# Changing a nanobody against an ArsR family regulator

The target is an ArsR family transcriptional regulator from Verrucomicrobiota, possibly a single domain: MTTAKIDLFTDKQVELSRFARSLSHPARIAIVGLLQESEKMSCSEIVEALPLAQATVSQHLKALRESGLVSGESCGTQVCYSLVPDQIRDFCSEFRKMLGQ

The binder starts as this nanobody: QVQLVETGGGLVQPGGSLKLSCAASGSTRYIFRMGWYRQAPGKQRELVATMRAEVIIDSEDSVKGRFTISRDNAKNTVYLQMNSLKPEDTAVYYCNASLSPFSEEKYWGQGTQVTVSS

The site includes a helical patch around target Glu15, Leu16, Gln87, Asp90 and Phe91, and a stretch from target Arg65 to Glu73. Residues marked "target" belong to the regulator, and all others to the binder. Numbering runs sequentially along each chain, not by an antibody scheme. All structures and binding outcomes here are computed predictions, not measurements.

## Step 1: Phe32→Leu, Ser100→Gln, Pro101→Gln, Phe102→Arg

Phe32 in CDR1 and Pro101 in CDR3 both touch target Glu15, Ser100 hydrogen-bonds to target Asp90, and Phe102 rests against target Leu16, Phe91 and nearby acids. What does replacing them do?

The variant ranks worse and cannot be placed reliably. Lost aromatic packing may contribute, but no change is isolated.

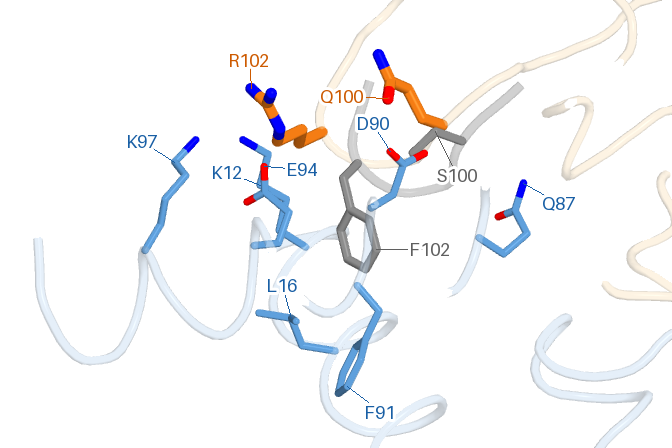
Phe102→Arg and Ser100→Gln overlaid on the earlier pose, with old side chains gray, new ones orange, and target residues, including Asp90 and Phe91, blue. Only one of the repeated predictions is pictured each time, with dashes for its possible hydrogen bonds; some don't hold up in repeat predictions, and the text doesn't count them.

## Step 2: Ser100→Asp, Phe102→Met

Can aspartate replace the serine bonded to target Asp90, while methionine replaces the ring against target Leu16 and Phe91?

Predicted binding is reduced, and the pose is uncertain. Asp100 probably repels target Asp90, and flexible methionine may pack less neatly than a ring.

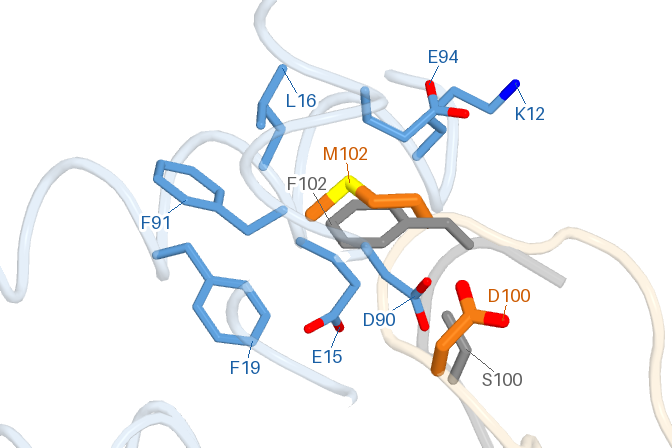
Phe102→Met and Ser100→Asp with target Leu16, Asp90 and Phe91.

## Step 3: Tyr30→Ile, Leu99→Asn, Pro101→Gln, Phe102→Asn

Tyr30 touches target Val84 and Gln87, Leu99's backbone bonds to that glutamine, and Pro101 and Phe102 meet target Glu15. How does this mostly polar set of replacements fare?

It is predicted to bind worse, with no dependable pose. Asparagine may be too small and polar for Phe102's partly hydrophobic surroundings.

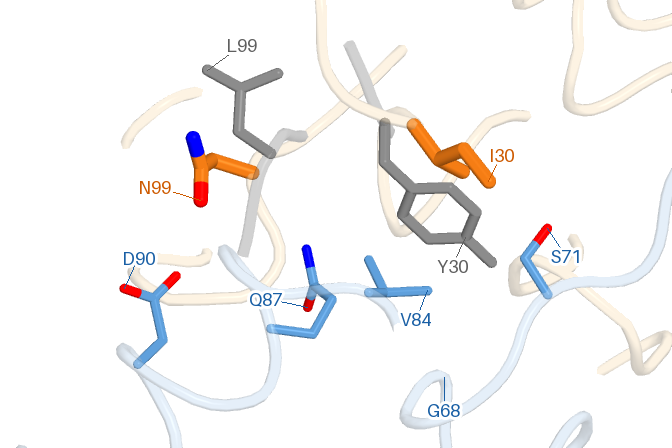
Tyr30→Ile and Leu99→Asn overlaid on the earlier pose, with target Val84 and Gln87.

## Step 4: Pro101→Ala, Glu104→Asp

Pro101 lies against target Glu15, while Glu104 has no lasting contact. What happens when both shrink?

Predicted binding is improved, making this the running best. Ala101 keeps the contact and adds a backbone hydrogen bond to target Gln87, while Asp104 grazes target Lys12. Unlike proline, alanine has a backbone NH to donate, which may explain the gain, though neither change is tested alone.

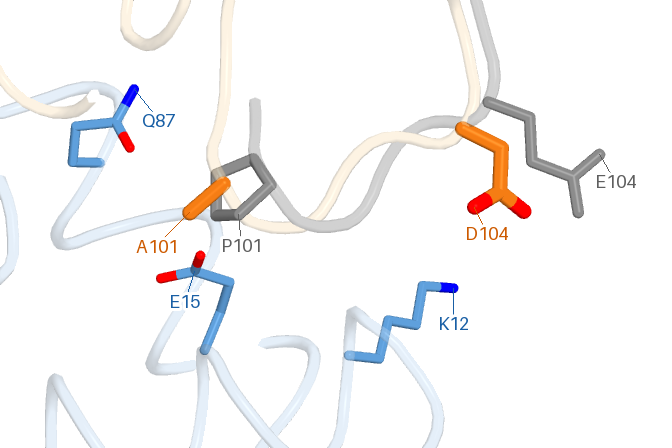
Pro101→Ala and Glu104→Asp with target Lys12, Glu15 and Gln87.

## Step 5: Asp58→Lys, Ser100→Leu, Ala101→Lys, Asp104→Glu

Ser100 and Ala101 bond to target Asp90 and Gln87 respectively, Asp104 brushes target Lys12, and Asp58 has no steady partner. What do larger side chains bring?

The design ranks far worse, and its placement is unclear. Leucine lacks serine's hydroxyl, and bulk at 100 and 101 may crowd the interface.

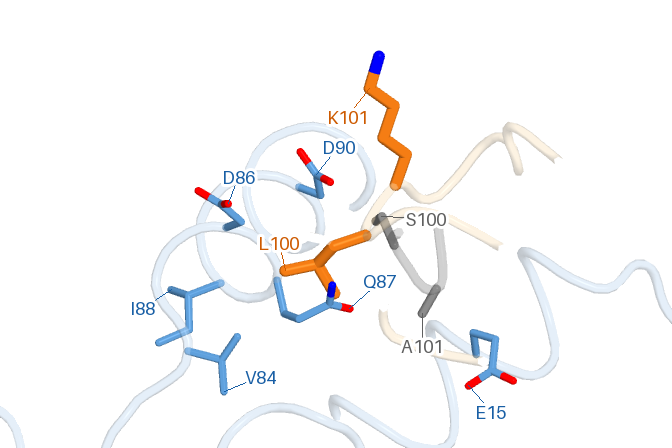
Ser100→Leu and Ala101→Lys overlaid on the earlier pose, with target Glu15, Gln87 and Asp90.

## Step 6: Phe102→Trp, Asp104→Ser

Phe102 sits among target Leu16, Phe19 and Phe91, and Asp104 just reaches target Lys12. How does a bigger ring fare alongside a serine?

The pair is expected to reduce affinity and gives no trustworthy pose. Tryptophan may be too large, although the lost charge at 104 could also matter.

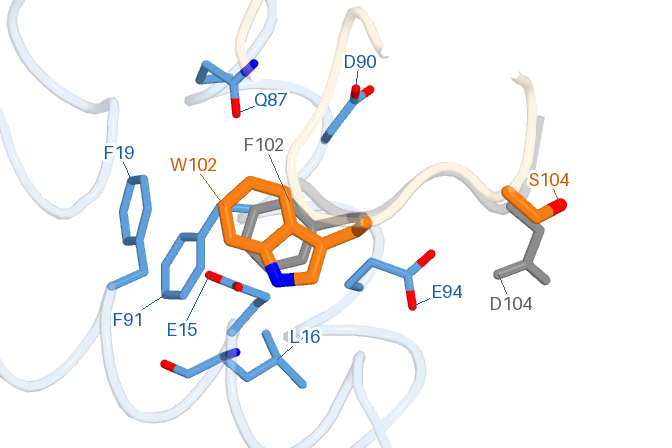
Phe102→Trp and Asp104→Ser with target Leu16, Phe19 and Phe91.

## Step 7: Leu99→Phe

Leu99 bonds to target Gln87 through its backbone. Does its side chain matter?

Phenylalanine is expected to enhance affinity and joins the running best. The backbone bond stays. Arg29 gains a salt bridge to target Asp86, Phe32 reaches target Phe19, and Arg52 bonds to the backbone of target Ser67. Some contacts go, including Glu54's hydrogen bond to target Ser71. The ring probably acts indirectly, by adjusting how the loops sit.

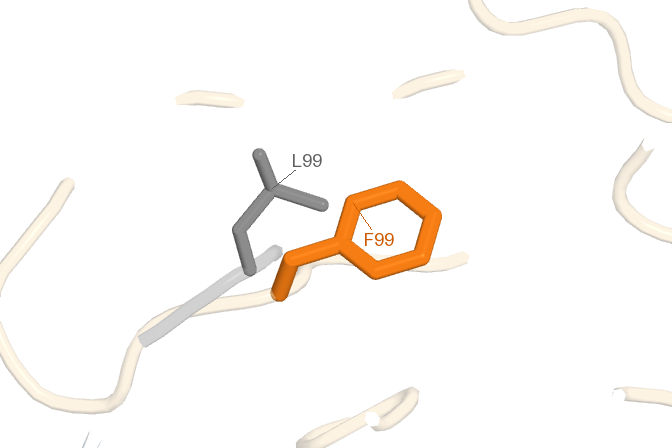
Leu99→Phe, with no target residue close enough to draw.

## Step 8: Ile57→Lys

Ile57 in CDR2 makes no consistent target contact. What does a positive charge do here?

Predicted binding is essentially unchanged, and the running best keeps isoleucine. Lys57 approaches the similarly charged target Arg18, apparently at little cost.

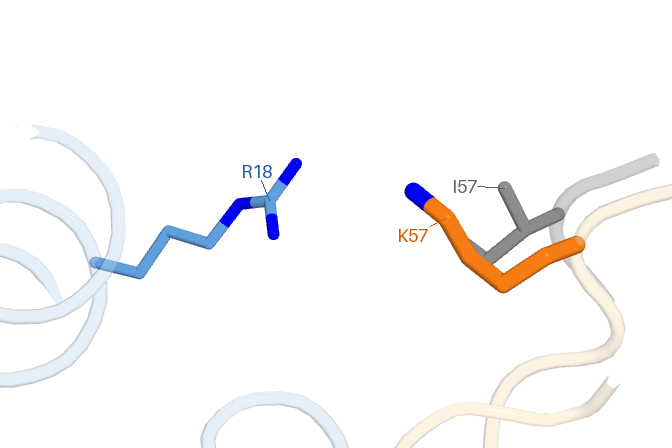
Ile57→Lys with target Arg18.

## Step 9: Phe99→Val

Phe99 holds the backbone bond to target Gln87. Can a small, branched residue serve?

The variant is predicted to bind far worse. Val99 scarcely meets that glutamine, and the binder's contacts shift, with Phe32 leaving target Phe19 and Arg52 losing its bond to target Ser67. With leucine intermediate, the trend suggests that bulk here supports the loops.

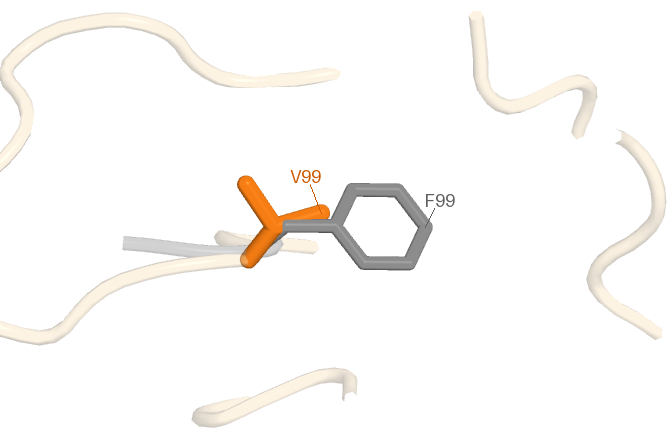
Phe99→Val, with no target residue near enough to show.

## Step 10: Arg29→Ser, Phe32→Asn

Arg29 pairs with target Asp86, and Phe32 lies against target Glu15, Phe19 and Gln87. What if both become small and polar?

Predicted binding is greatly reduced, and no reliable pose emerges. Losing the salt bridge, the ring or both could be responsible.

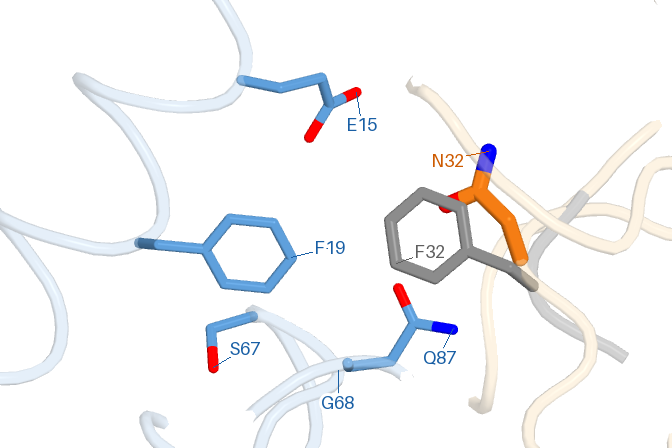
Phe32→Asn overlaid on the earlier pose, with target Glu15, Phe19 and Gln87.

## Step 11: Thr28→Ser, Met34→Val, Ile56→Pro, Asp58→Ile

None of these CDR1 and CDR2 residues steadily touches the target. Does changing them make a difference?

The set is predicted to improve binding and becomes the running best. The new residues also lack steady contacts. Arg33 nears target Arg18, Phe32 leaves target Glu15, and Phe102 leaves target Lys12. These shifts do not explain the gain, which might come from loop shape.

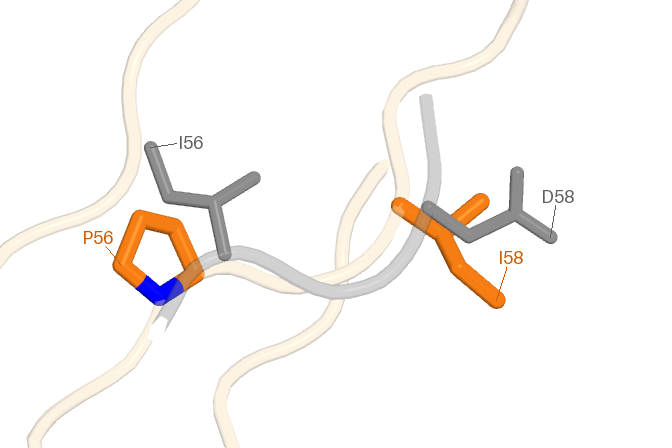
Ile56→Pro and Asp58→Ile, with no target residue within drawing range.

## Step 12: Tyr30→Thr, Arg52→Glu, Glu54→Thr, Phe102→His

Tyr30 touches target Val84, and Phe102 covers the patch around target Phe91. In CDR2, Arg52 and Glu54 form salt bridges with target Glu15 and Arg65 respectively. What follows from replacing them all?

The variant ranks far worse, with an unresolved pose. Neither original charge pair can form, a plausible cause alongside altered packing.

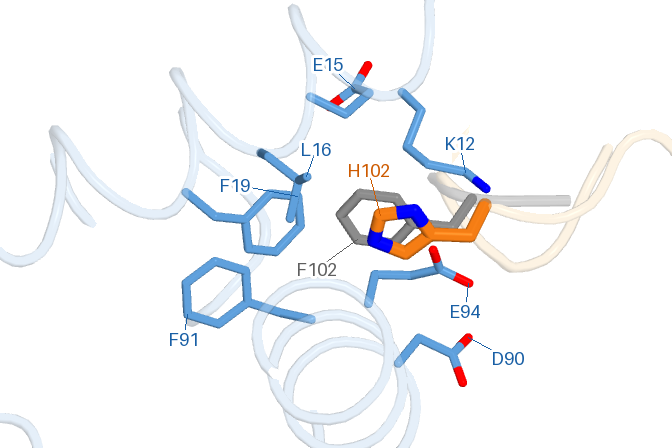
Phe102→His overlaid on the earlier pose, with target Leu16, Phe19 and Phe91.

## Step 13: Arg52→Glu

Arg52 pairs with target Glu15 and bonds to the backbone of target Glu66 and Ser67, but lies against positive target Arg18. Which charge suits this spot?

The reversal is predicted to impair binding. Glu52 loses those bonds and faces the like charge of target Glu15, while Phe32 slips off target Phe19. Arginine's bonds seem to outweigh any repulsion it meets.

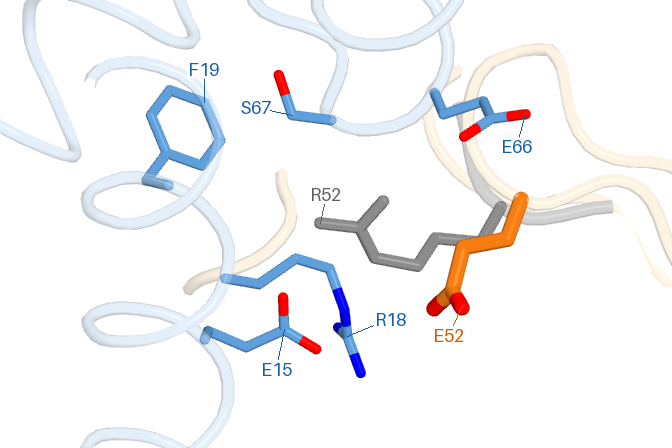
Arg52→Glu with target Glu15, Arg18, Glu66 and Ser67.

## Step 14: Arg33→Asn, Arg52→Lys, Phe99→Asn, Ser100→Asn

Both arginines pair with target Glu15, Phe99's backbone bonds to target Gln87, and Ser100 bonds to target Asp90. Can lysine and asparagines stand in?

Predicted binding is sharply reduced. Lys52 keeps the salt bridge without the backbone bonds, Asn33 loses contact, and Asn100 merely touches target Asp90. Asn99 retains its bond to target Gln87, but Ala101 does not. Several losses probably add up.

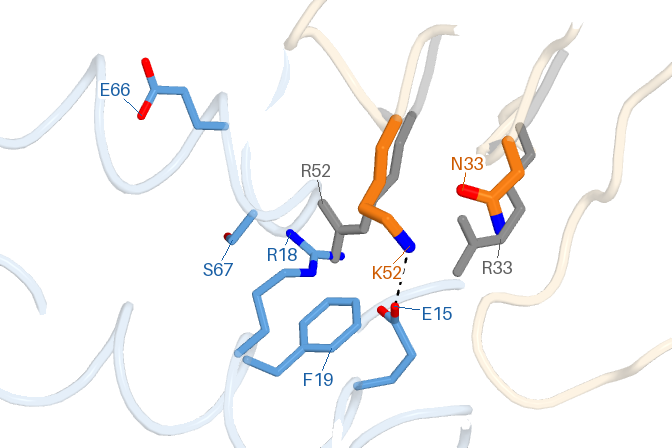
Arg52→Lys and Arg33→Asn with target Glu15, Glu66 and Ser67.

## Step 15: Arg52→Ile, Phe99→Val

Arg52 links target Glu15, Glu66 and Ser67, while Phe99 bonds to target Gln87. How do branched hydrophobic replacements fare?

They rank far worse. Ile52 only skims target Glu66, though Val99 keeps the backbone bond. Valine alone carries a large predicted cost, so isoleucine's share is unclear.

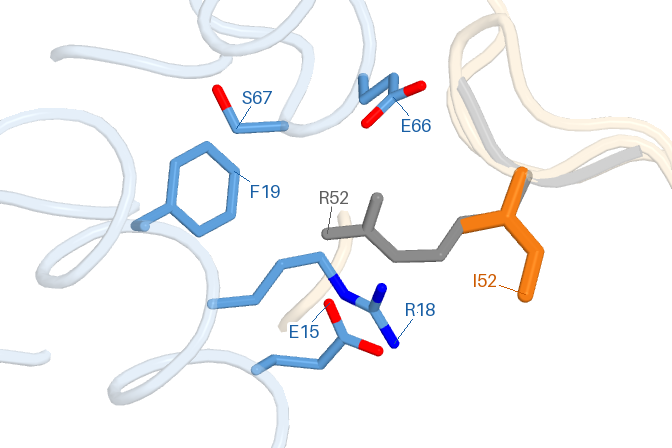
Arg52→Ile with target Glu15, Arg18 and Glu66.

## Step 16: Phe32→Met, Arg52→Asp, Glu54→Val, Phe102→Arg

Both phenylalanines touch target Phe19, while Arg52 and Glu54 pair with target Glu15 and Arg65. What happens when rings and charges change together?

The design is predicted to bind far worse and has no convincing placement. It probably suffers from losing aromatic packing and charge matching at once.

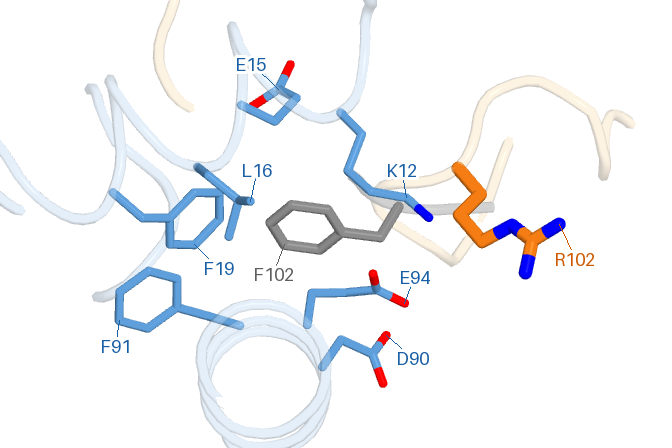
Phe102→Arg overlaid on the earlier pose, with target Leu16, Phe19 and Phe91.

## Step 17: Arg33→Tyr, Arg52→Ile

Both arginines bridge to target Glu15 while sitting near target Arg18. What does removing their charges do?

The change is expected to reduce affinity. Tyr33 finds no steady partner, and Ile52 only brushes target Arg18 and Glu66. Any relief from repulsion apparently fails to repay the lost bonds.

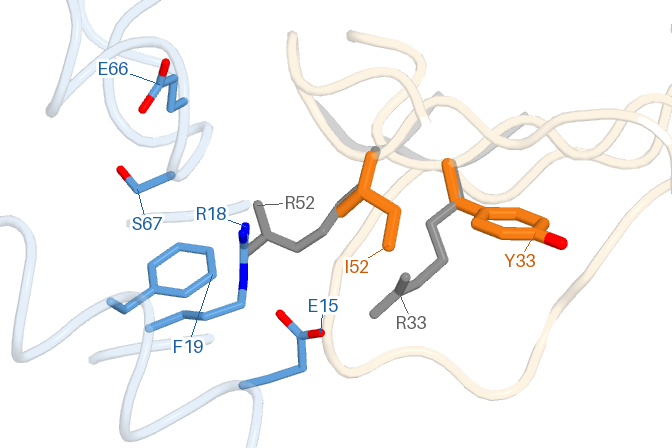
Arg52→Ile and Arg33→Tyr with target Glu15, Arg18 and Glu66.

## Step 18: Arg29→Met, Arg33→Thr, Arg52→Ile, Ser100→His

Arg29 pairs with target Asp86, the other arginines with target Glu15, and Ser100 bonds to target Asp90. How does this less positive binder compare?

It ranks far worse. His100 bonds to target Asp90 and touches target Asp86, but the arginines' salt bridges vanish, as does Ala101's bond to target Gln87. Leaving the target's acids without positive partners is a likely cost.

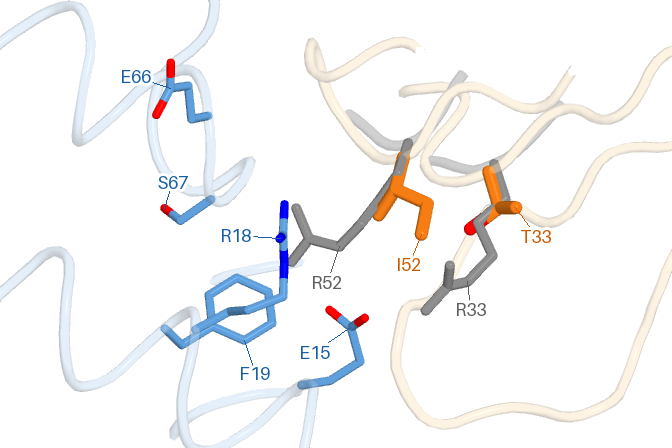
Arg52→Ile and Arg33→Thr with target Glu15, Arg18 and Glu66.

## Step 19: Phe32→Tyr, Glu54→Gly

Phe32 touches target Phe19 and Gln87. Glu54 pairs with target Arg65 and bonds to the backbone of target Gly72. What comes of adding a hydroxyl to one and removing the other's side chain?

Predicted binding is greatly reduced. Tyr32 keeps its packing and bonds to target Glu15, but Arg52 loses its salt bridge there, and Gly54 hardly reaches target Arg65. Glycine may unanchor CDR2, or tyrosine may compete with Arg52.

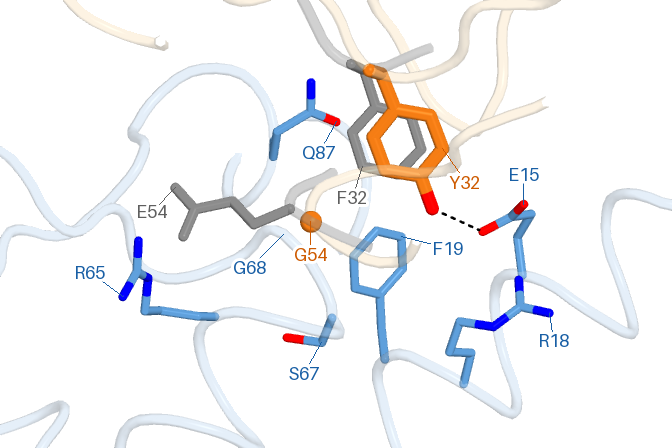
Phe32→Tyr and Glu54→Gly with target Glu15, Phe19 and Arg65.

## The resulting design

The overall best comes from step 11: QVQLVETGGGLVQPGGSLKLSCAASGSSRYIFRVGWYRQAPGKQRELVATMRAEVPIISEDSVKGRFTISRDNAKNTVYLQMNSLKPEDTAVYYCNASFSAFSDEKYWGQGTQVTVSS

It carries Thr28→Ser, Met34→Val, Ile56→Pro, Asp58→Ile, Leu99→Phe, Pro101→Ala and Glu104→Asp. It ranks far better than the start, and its predicted interface is moderately confident.

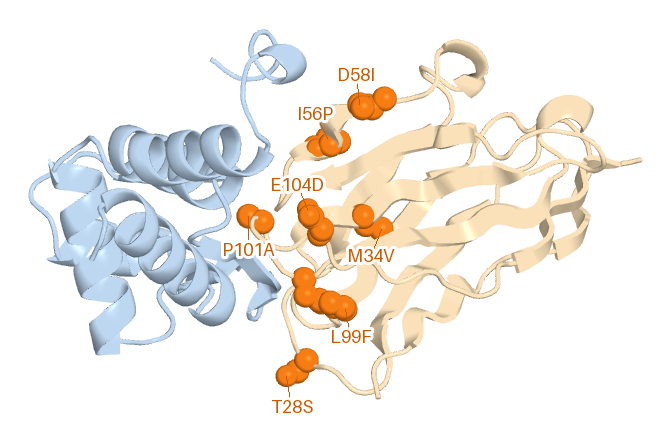
The final complex, with the target pale blue, the binder pale orange, and side chains that differ from the start as orange spheres.

## What this target wants

The predictions favor phenylalanine at 102, against target Leu16, Phe19 and Phe91, and at 32, against target Phe19 and Gln87, though neither position is changed alone. They also favor matched charges: Arg29 for target Asp86, Arg33 and Arg52 for target Glu15, and Glu54 for target Arg65. Of these, only Arg52 is tested in isolation.

In CDR3, they favor phenylalanine at 99, probably as loop support, then small residues at 100 and 101 that hydrogen-bond to target Asp90 and, through the backbone, target Gln87. They disfavor valine at 99, an acid at 52, and combinations that enlarge 100 and 101, replace Phe102 or strip away the salt bridges.